Interviewer: A loop glycine, offering a partner nothing but backbone, marks this site on CbiX, a bacterial sirohydrochlorin cobaltochelatase.

The target sequence is: MKALIIAAHGSRKKESNLEIASLVERLSKKTSGSFDMVVHAFLQFADPLIEKKIDELVEKGVEKLVIFPFFLGSGSHILVDIPELVKKAQTTHGHVEFQLTRHLGKIEAIEDVILKEVTG

The starting minibinder, 92 residues long, is: QSLLEYYEIFLDAFREQAGAQGRENASREDFIRFLEQNIPNTKKQLEQFREMREEFARDGDVSERDKEMYDRIVASTETDLRMLKIIKALLQ

The predicted pose of the binder on its target:
């Protein structure tokens, strides 16, 4: 069983967190056959936290878990906090294959999306 | 980090997994199999972290400090892999 976590920073503002949840819900409907589960999780300030969500998915029988950081900018969260969390998860769940992707802001296709929006 | 400290970390992870699966009589052979499963997955993770490090090395937006912090994550993962192999060998 294969799962995708869309990992966001989290916010004390509920509205921001609900927007992430809604985006991920829409994304889950588009991944037909690629993932058995598509969920969101937060690094801070809001549930579900990434580490807890990982534990829950593994308990459900997930054997491959892809983590996509929903961050535009680079910083300690992208370069240290999330990789450390994934590394720890690998140690705890040795039978699971973890994949940490590039964060949203470093995916080249985002440039095309932005240009299309502003040039029509 | 000492070999004993790593052994305790991996053993704790193994016991937690075995307990969650309802396997109360987990054996030495079961622990060896846990390490055997962990080794290829840790190797894949190390390869991915090394690829990301190469990307960051070419990225002008990534500071020298951030590159150094990421180097430590790669080195720590290399150590994890080495310790998994050593501990497995000692148990056999």
């Amino acid at each position: 069983m294969k799962a995708l976590i869309i990992a966001a920073h989290g916010s004390r503002k509920k509205e921001s967190n609900l927007e992430i949840a809604s985006l991920v819900e829409r994304l889950s409907k588009k991944t037909s056959g690629s993932f058995d589960m598509v969920v969101h999780a937060f690094l801070q300030f809001a549930d579900p936290l990434i580490e807890k969500k990982i534990d829950e998915l593994v308990e459900k029988g997930v054997e491959k878990l892809v983590i996509f950081p929903f961050f535009l900018g680079s910083g300690s969260h992208i370069l240290v906090d999330i990789p450390e969390l994934v590394k720890k998860a690998q140690t705890t769940h040795g039978h699971v294959e973890f994949q940490l992707t590039r964060h949203l802001g470093k995916i080249e296709a985002i440039e095309d999306v932005i240009l299309k929006e502003v040039t029509g | 980090q000492s070999l004993l400290e790593y052994y305790e970390i991996f053993l704790d992870a193994f016991r937690e997994q075995a307990g969650a699966q309802g396997r109360e009589n987990a054996s030495r052979e079961d622990f060896i199999r846990f390490l055997e499963q962990n080794i290829p997955n840790t190797k894949k993770q190390l390869e991915q972290f090394r690829e990301m490090r190469e990307e960051f090395a070419r990225d002008g937006d990534v500071s020298e400090r951030d590159k150094e912090m990421y180097d430590r994550i790669v080195a720590s993962t290399e150590t994890d892999l080495r310790m998994l192999k050593i501990i497995k060998a000692l148990l056999q």

How do they meet?

Designer: The binder's second helix runs past that glycine, target Gly94, and along the adjoining strand. Its first helix meets target Thr91, Thr92 and His95, and its third lies against the helical stretch from target Leu79 to Lys87. All structures and binding changes here are computed predictions, not measurements.

Interviewer: Each step edits the parent sequence, the best binder so far. What does asparagine 38 to glutamate do?

Designer: It is predicted to impair binding severely. Asn38, in helix 2, rests against target Gly94, and with glutamate the binder cannot be placed reliably. A charge may be unwelcome so near that backbone, though there are no new contacts to judge by.

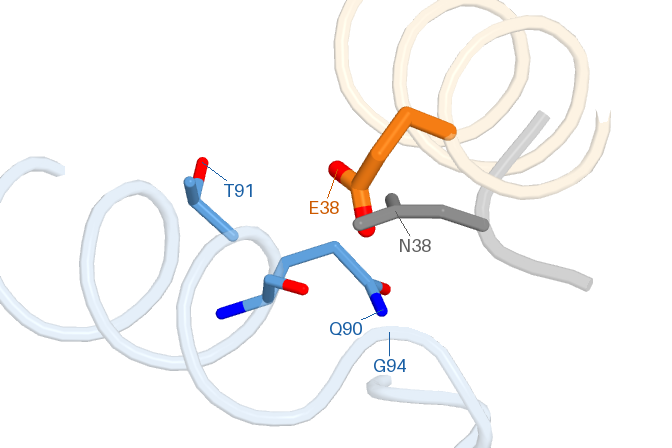
Asparagine 38 to glutamate, with the old side chain gray, the new one orange, and target Gln90, Thr91 and Gly94 blue. Dashes in these pictures mark polar contacts in a single prediction; only those that persist from model to model count as bonds in the text.

Interviewer: And glutamine 17 to tyrosine, in helix 1?

Designer: The modelled interface holds level, so the parent sequence stays. Both side chains lie against target His95, and the ring finds no additional partner.

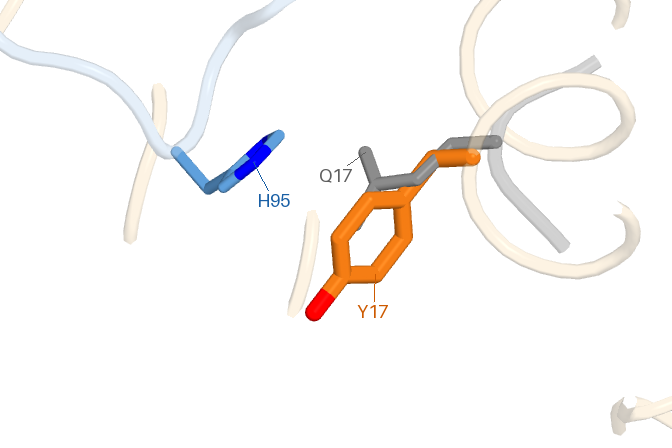
Glutamine 17 to tyrosine, beside target His95.

Interviewer: What about alanine 13 to tyrosine with methionine 69 to tyrosine?

Designer: The pair is expected to hurt. Position 13 shifts from target Thr92 to Thr91. In helix 3, Tyr69 keeps methionine's contact with target Val80, but binder Ile73 loses its own. Either bulky ring could be disturbing the fit.

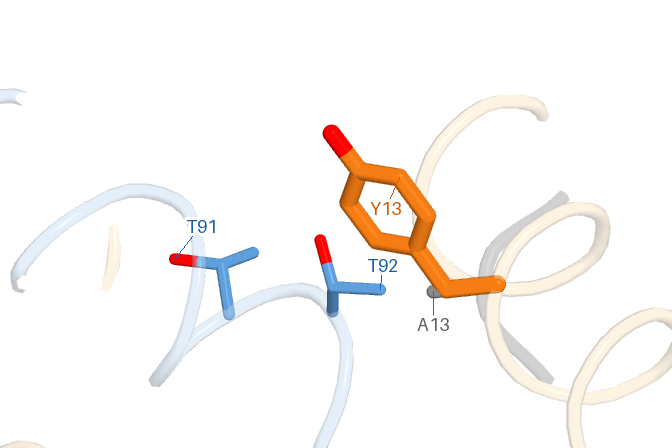
Alanine 13 to tyrosine, near target Thr91 and Thr92.

Interviewer: How does phenylalanine 56 to tyrosine fare?

Designer: Predicted binding is about the same. Either ring on helix 2 covers target Leu79, so the added hydroxyl seems tolerated without contributing.

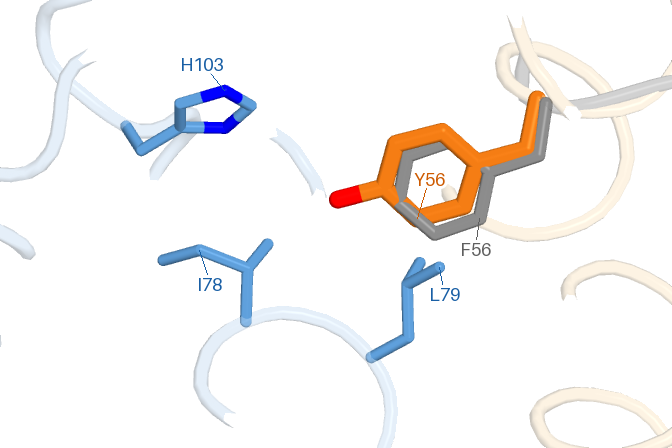
Phenylalanine 56 to tyrosine, with target Ile78, Leu79 and His103.

Interviewer: Staying in helix 2, what of glutamine 45 to lysine and glutamate 55 to valine?

Designer: The modelled interface deteriorates sharply. Gln45 hydrogen-bonds to the backbone of target Val86 and touches Gln90, whereas lysine only leans on Val86. Val55 gives up the salt bridge to target Arg102. New contacts elsewhere, including binder Met52 against that arginine, do not compensate. The cost could lie in a poorly accommodated lysine charge, the lost charge pair, or both.

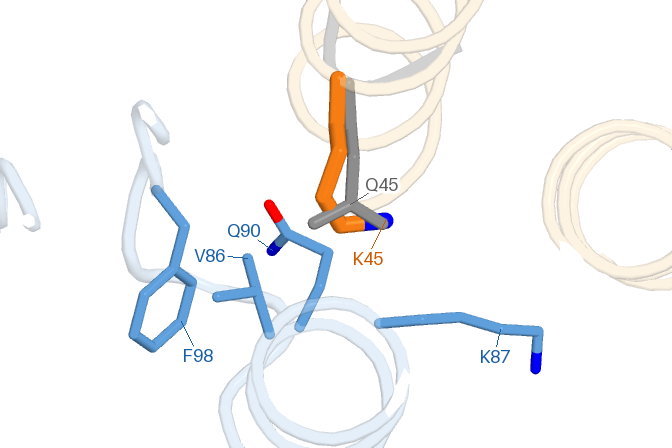
Glutamine 45 to lysine, among target Val86, Lys87, Gln90 and Phe98.

Interviewer: And glutamine 45 to leucine, alone?

Designer: That is predicted to improve binding, and it enters the parent sequence. Leucine forgoes the backbone hydrogen bond and nestles against target Val86 and Gln90, which suggests this spot values nonpolar packing above that bond. Nearby, binder Asn38 gains hydrogen bonds to the backbone of target Thr91 and Gly94, and binder Asn41 settles against target Val96.

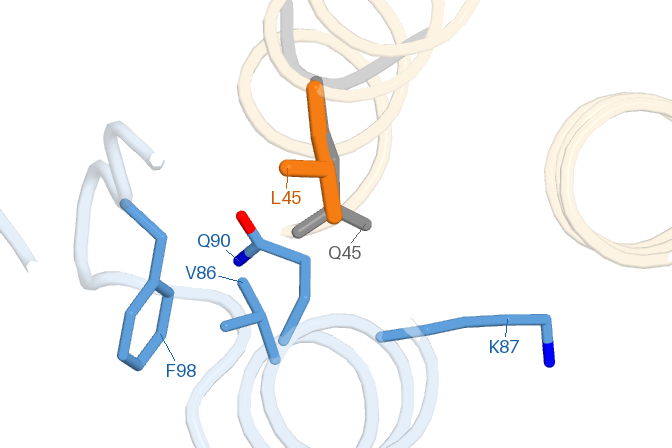
Glutamine 45 to leucine, among target Val86, Lys87, Gln90 and Phe98.

Interviewer: What happens with phenylalanine 10 to aspartate plus glutamate 55 to leucine?

Designer: This step is expected to hurt. Phe10, in helix 1, covers target Thr91, while aspartate finds no lasting partner. Leu55 still touches target Arg102 but cannot pair with its charge. Binder Gln17 and Asn38 each lose a hydrogen bond too. Both edits remove something, so neither can take the blame alone.

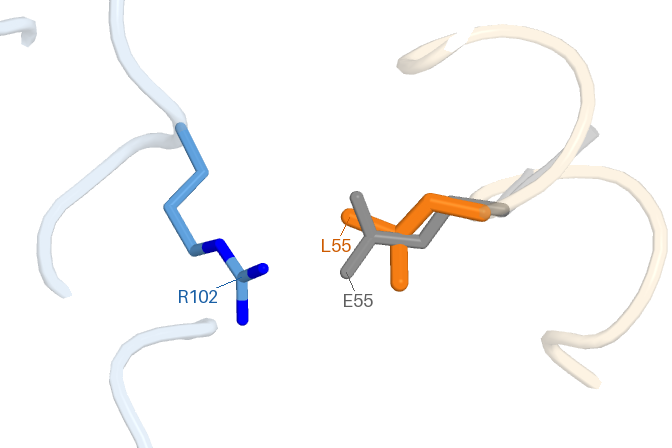
Glutamate 55 to leucine, beside target Arg102.

Interviewer: And isoleucine 9 to threonine?

Designer: It makes no appreciable difference to predicted binding. Either residue in this helix 1 position only grazes target Thr91. Binder Asn38 loses its hydrogen bond to that threonine's backbone, apparently at little cost.

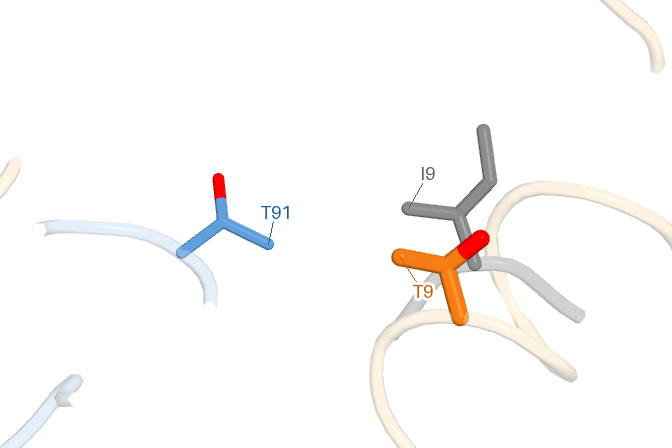
Isoleucine 9 to threonine, near target Thr91.

Interviewer: What about leucine 45 to glutamine with isoleucine 73 to phenylalanine?

Designer: Together they are predicted to impair binding greatly. Gln45 recovers its bond to target Val86, but the backbone link between binder Asn38 and target Gly94 disappears. In helix 3, Ile73 fits against target Val80, Pro83 and Glu84, and phenylalanine trades Val80 for Lys87. Undoing the leucine probably explains part of the drop, and its size suggests the larger ring also fits poorly.

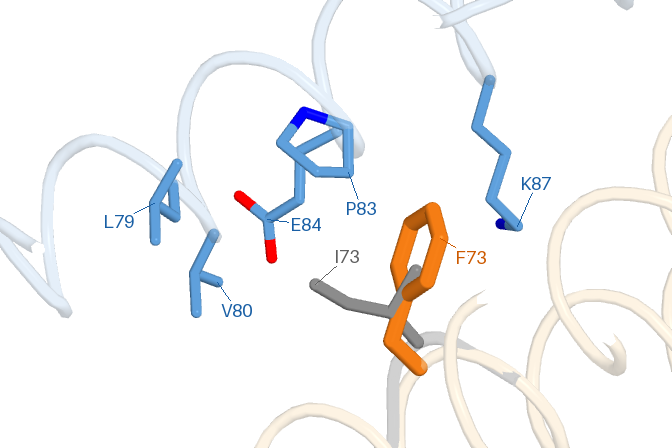
Isoleucine 73 to phenylalanine, with target Val80, Pro83, Glu84 and Lys87.

Interviewer: How about phenylalanine 34 to asparagine and glutamine 48 to leucine, both in helix 2?

Designer: The modelled interface is about as good as before, and neither is kept. Position 34 only skims the target either way. Gln48 hydrogen-bonds to the strand backbone at target Phe98 and Leu100, while leucine simply rests on Leu100. A salt bridge from binder Asp61 to target Lys106 also goes. The contacts do not explain why these losses cost so little.

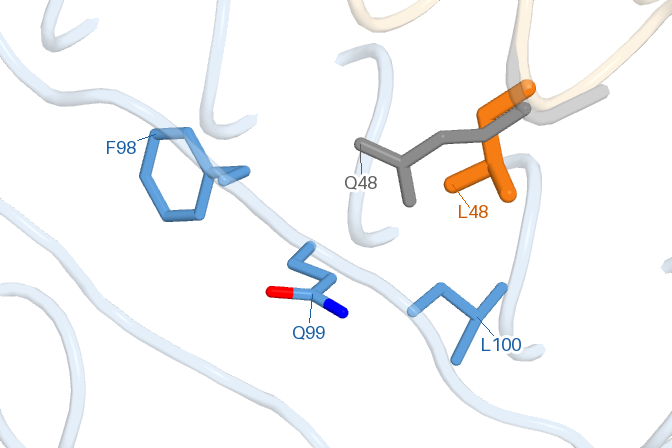
Glutamine 48 to leucine, along target Phe98, Gln99 and Leu100.

Interviewer: In helix 3, what do methionine 69 to glycine and tyrosine 70 to phenylalanine do?

Designer: The modelled interface improves, and both join the parent sequence. Gly69 largely lets go of target Val80, while Phe70 keeps the ring contact with target Leu79 and Pro83. Binder Asp66 gains a hydrogen bond to the backbone of target Ser76. Less bulk may let the helix settle, or a ring without a hydroxyl may better suit this nonpolar patch. The step does not separate the two.

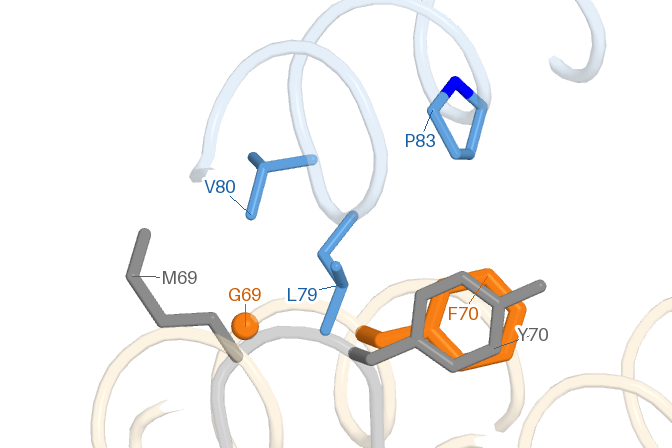
Tyrosine 70 to phenylalanine and methionine 69 to glycine, with target Leu79, Val80 and Pro83.

Interviewer: And threonine 42 to leucine with aspartate 59 to glutamate?

Designer: They are expected to hurt. Position 42, in helix 2, hardly reaches target Gln90 before or after. Glu59, in a loop, preserves the salt bridge to target Lys106 and adds packing against it. These contacts leave the decline unexplained.

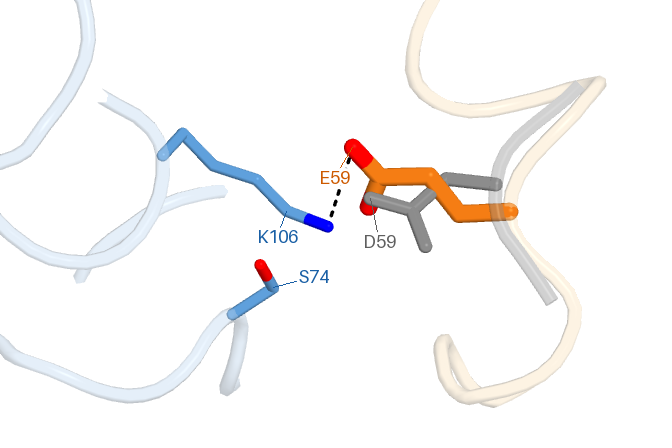
Aspartate 59 to glutamate, near target Ser74 and Lys106.

Interviewer: What comes of glutamine 17 to tyrosine with asparagine 38 to leucine?

Designer: This pair is expected to help, and both are carried forward. Tyr17 stays against target His95, without the hydrogen bond glutamine makes in the parent sequence. Leu38 keeps the packing and backbone-to-backbone bond with target Gly94 and also reaches Gln90. Since Tyr17 alone is neutral in an earlier background, leucine is the likelier contributor. An uncharged side chain with more nonpolar surface may suit this spot, which also fits glutamate's poor showing.

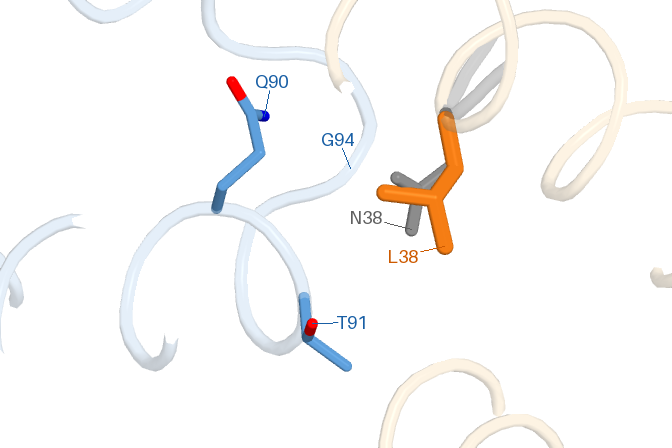
Asparagine 38 to leucine, with target Gln90, Thr91 and Gly94.

Interviewer: And phenylalanine 10 to glutamine with phenylalanine 56 to tyrosine?

Designer: Here the modelled interface deteriorates. Gln10 scarcely reaches target Thr91, and binder Ala13 loses contact with it too. Tyr56 still covers target Leu79 and is neutral by itself earlier, so suspicion falls on removing the Phe10 ring.

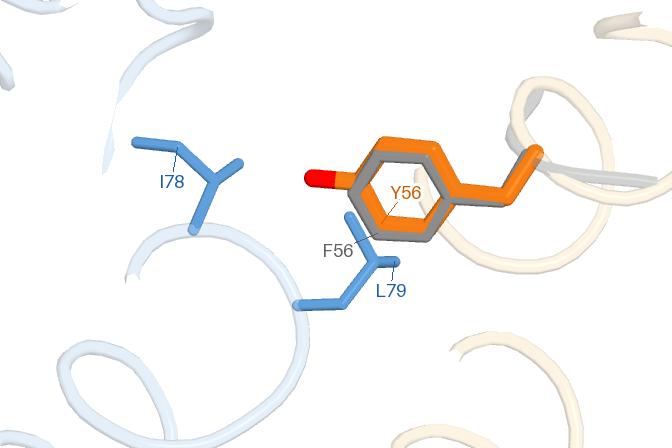
Phenylalanine 56 to tyrosine, beside target Ile78 and Leu79.

Interviewer: What about alanine 13 to asparagine and leucine 84 to tryptophan?

Designer: The combination is predicted to impair binding. Asn13 touches target Thr92 as well as Thr91, and binder Trp84 reaches Thr91 from helix 3, where leucine has no stable contact. Meanwhile binder Phe10 comes off target Thr91, and binder Leu38 off target Gln90. The larger newcomers may be displacing more useful packing.

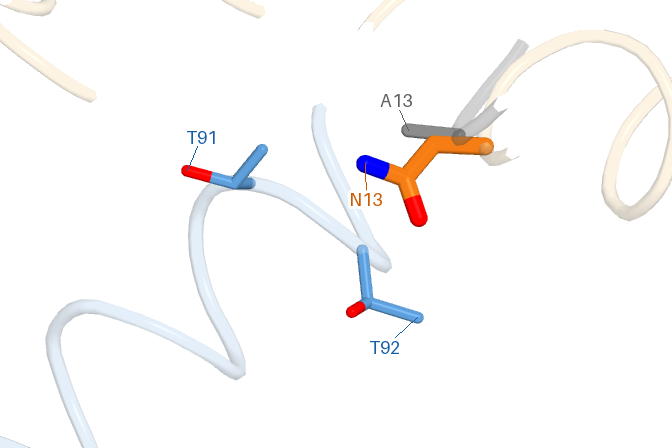
Alanine 13 to asparagine, near target Thr91 and Thr92.

Interviewer: How do glutamine 37 to arginine and threonine 77 to valine fare?

Designer: Predicted binding barely moves, so the parent sequence stands. Arg37, in helix 2, keeps glutamine's contact with target His95 and adds a hydrogen bond to its backbone. Val77, in helix 3, rests on target Lys87, which threonine only brushes. Binder Ala13 loses target Thr91, perhaps offsetting the gains.

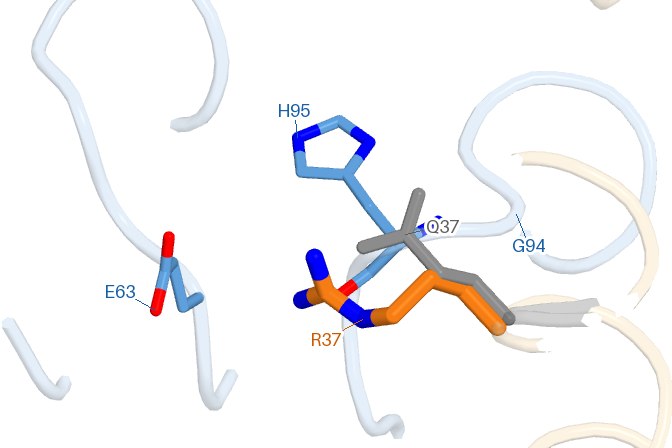
Glutamine 37 to arginine, with target Glu63, Gly94 and His95.

Interviewer: And alanine 20 to arginine alongside glutamine 37 to arginine?

Designer: They are expected neither to help nor to hurt, and are not kept. Arg20 hydrogen-bonds to target His93 from helix 1, where alanine has no consistent partner, and Arg37 again bonds to the backbone of target His95. Such bonds may do little more than replace bonds to water.

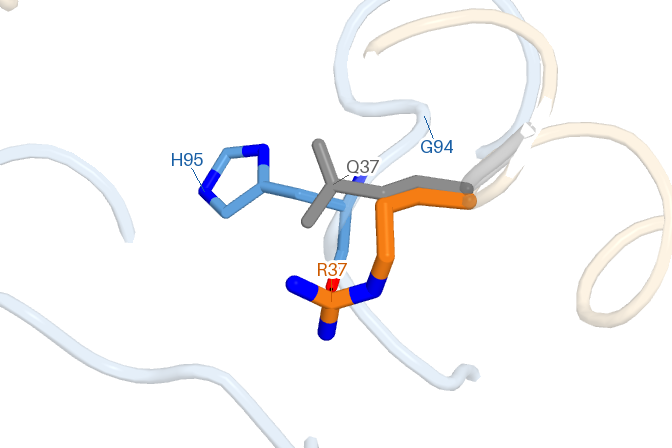
Glutamine 37 to arginine, beside target Gly94 and His95.

Interviewer: Where does that leave the design?

Designer: The overall best carries glutamine 17 to tyrosine, asparagine 38 to leucine, glutamine 45 to leucine, methionine 69 to glycine and tyrosine 70 to phenylalanine. It is predicted to bind far better than the start, with a confidently modelled interface.

Its sequence is: QSLLEYYEIFLDAFREYAGAQGRENASREDFIRFLEQLIPNTKKLLEQFREMREEFARDGDVSERDKEGFDRIVASTETDLRMLKIIKALLQ

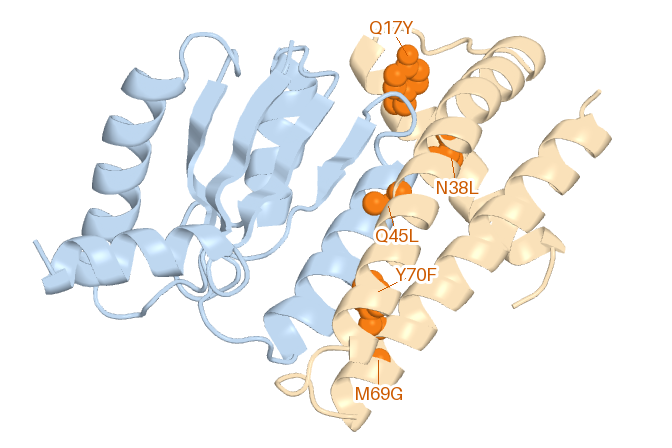
The whole final complex, with the target pale blue, the binder pale orange and side chains that differ from the start as orange spheres.

Interviewer: So what does this target want from a binder?

Designer: The predictions favor nonpolar packing from helix 2, most clearly Leu45 against target Val86 and Gln90, and probably Leu38 against target Gln90 and Gly94. They also favor keeping Phe10 on target Thr91, a ring at 56 on target Leu79, and Ile73 across target Val80, Pro83 and Glu84. Binder Gly69 and Phe70 are favored as a pair.

Polar contacts complete the modelled interface. Binder Asn41 and Gln48 bond to the target's backbone, though Gln48 appears replaceable. Binder Lys44 pairs with target Glu97, while the binder's acidic residues meet the target's basic ones: Glu55 with Arg102, Asp59 and Asp61 with Lys106, and Asp80 with Lys87.

The predictions argue against glutamate at binder position 38. With less certainty, because those edits come in pairs, they also disfavor lysine at 45, polar residues at 10, losing the charge at 55, and extra bulk at 13 or 73. Added hydrogen bonds around the target's His95 loop bring no predicted gain.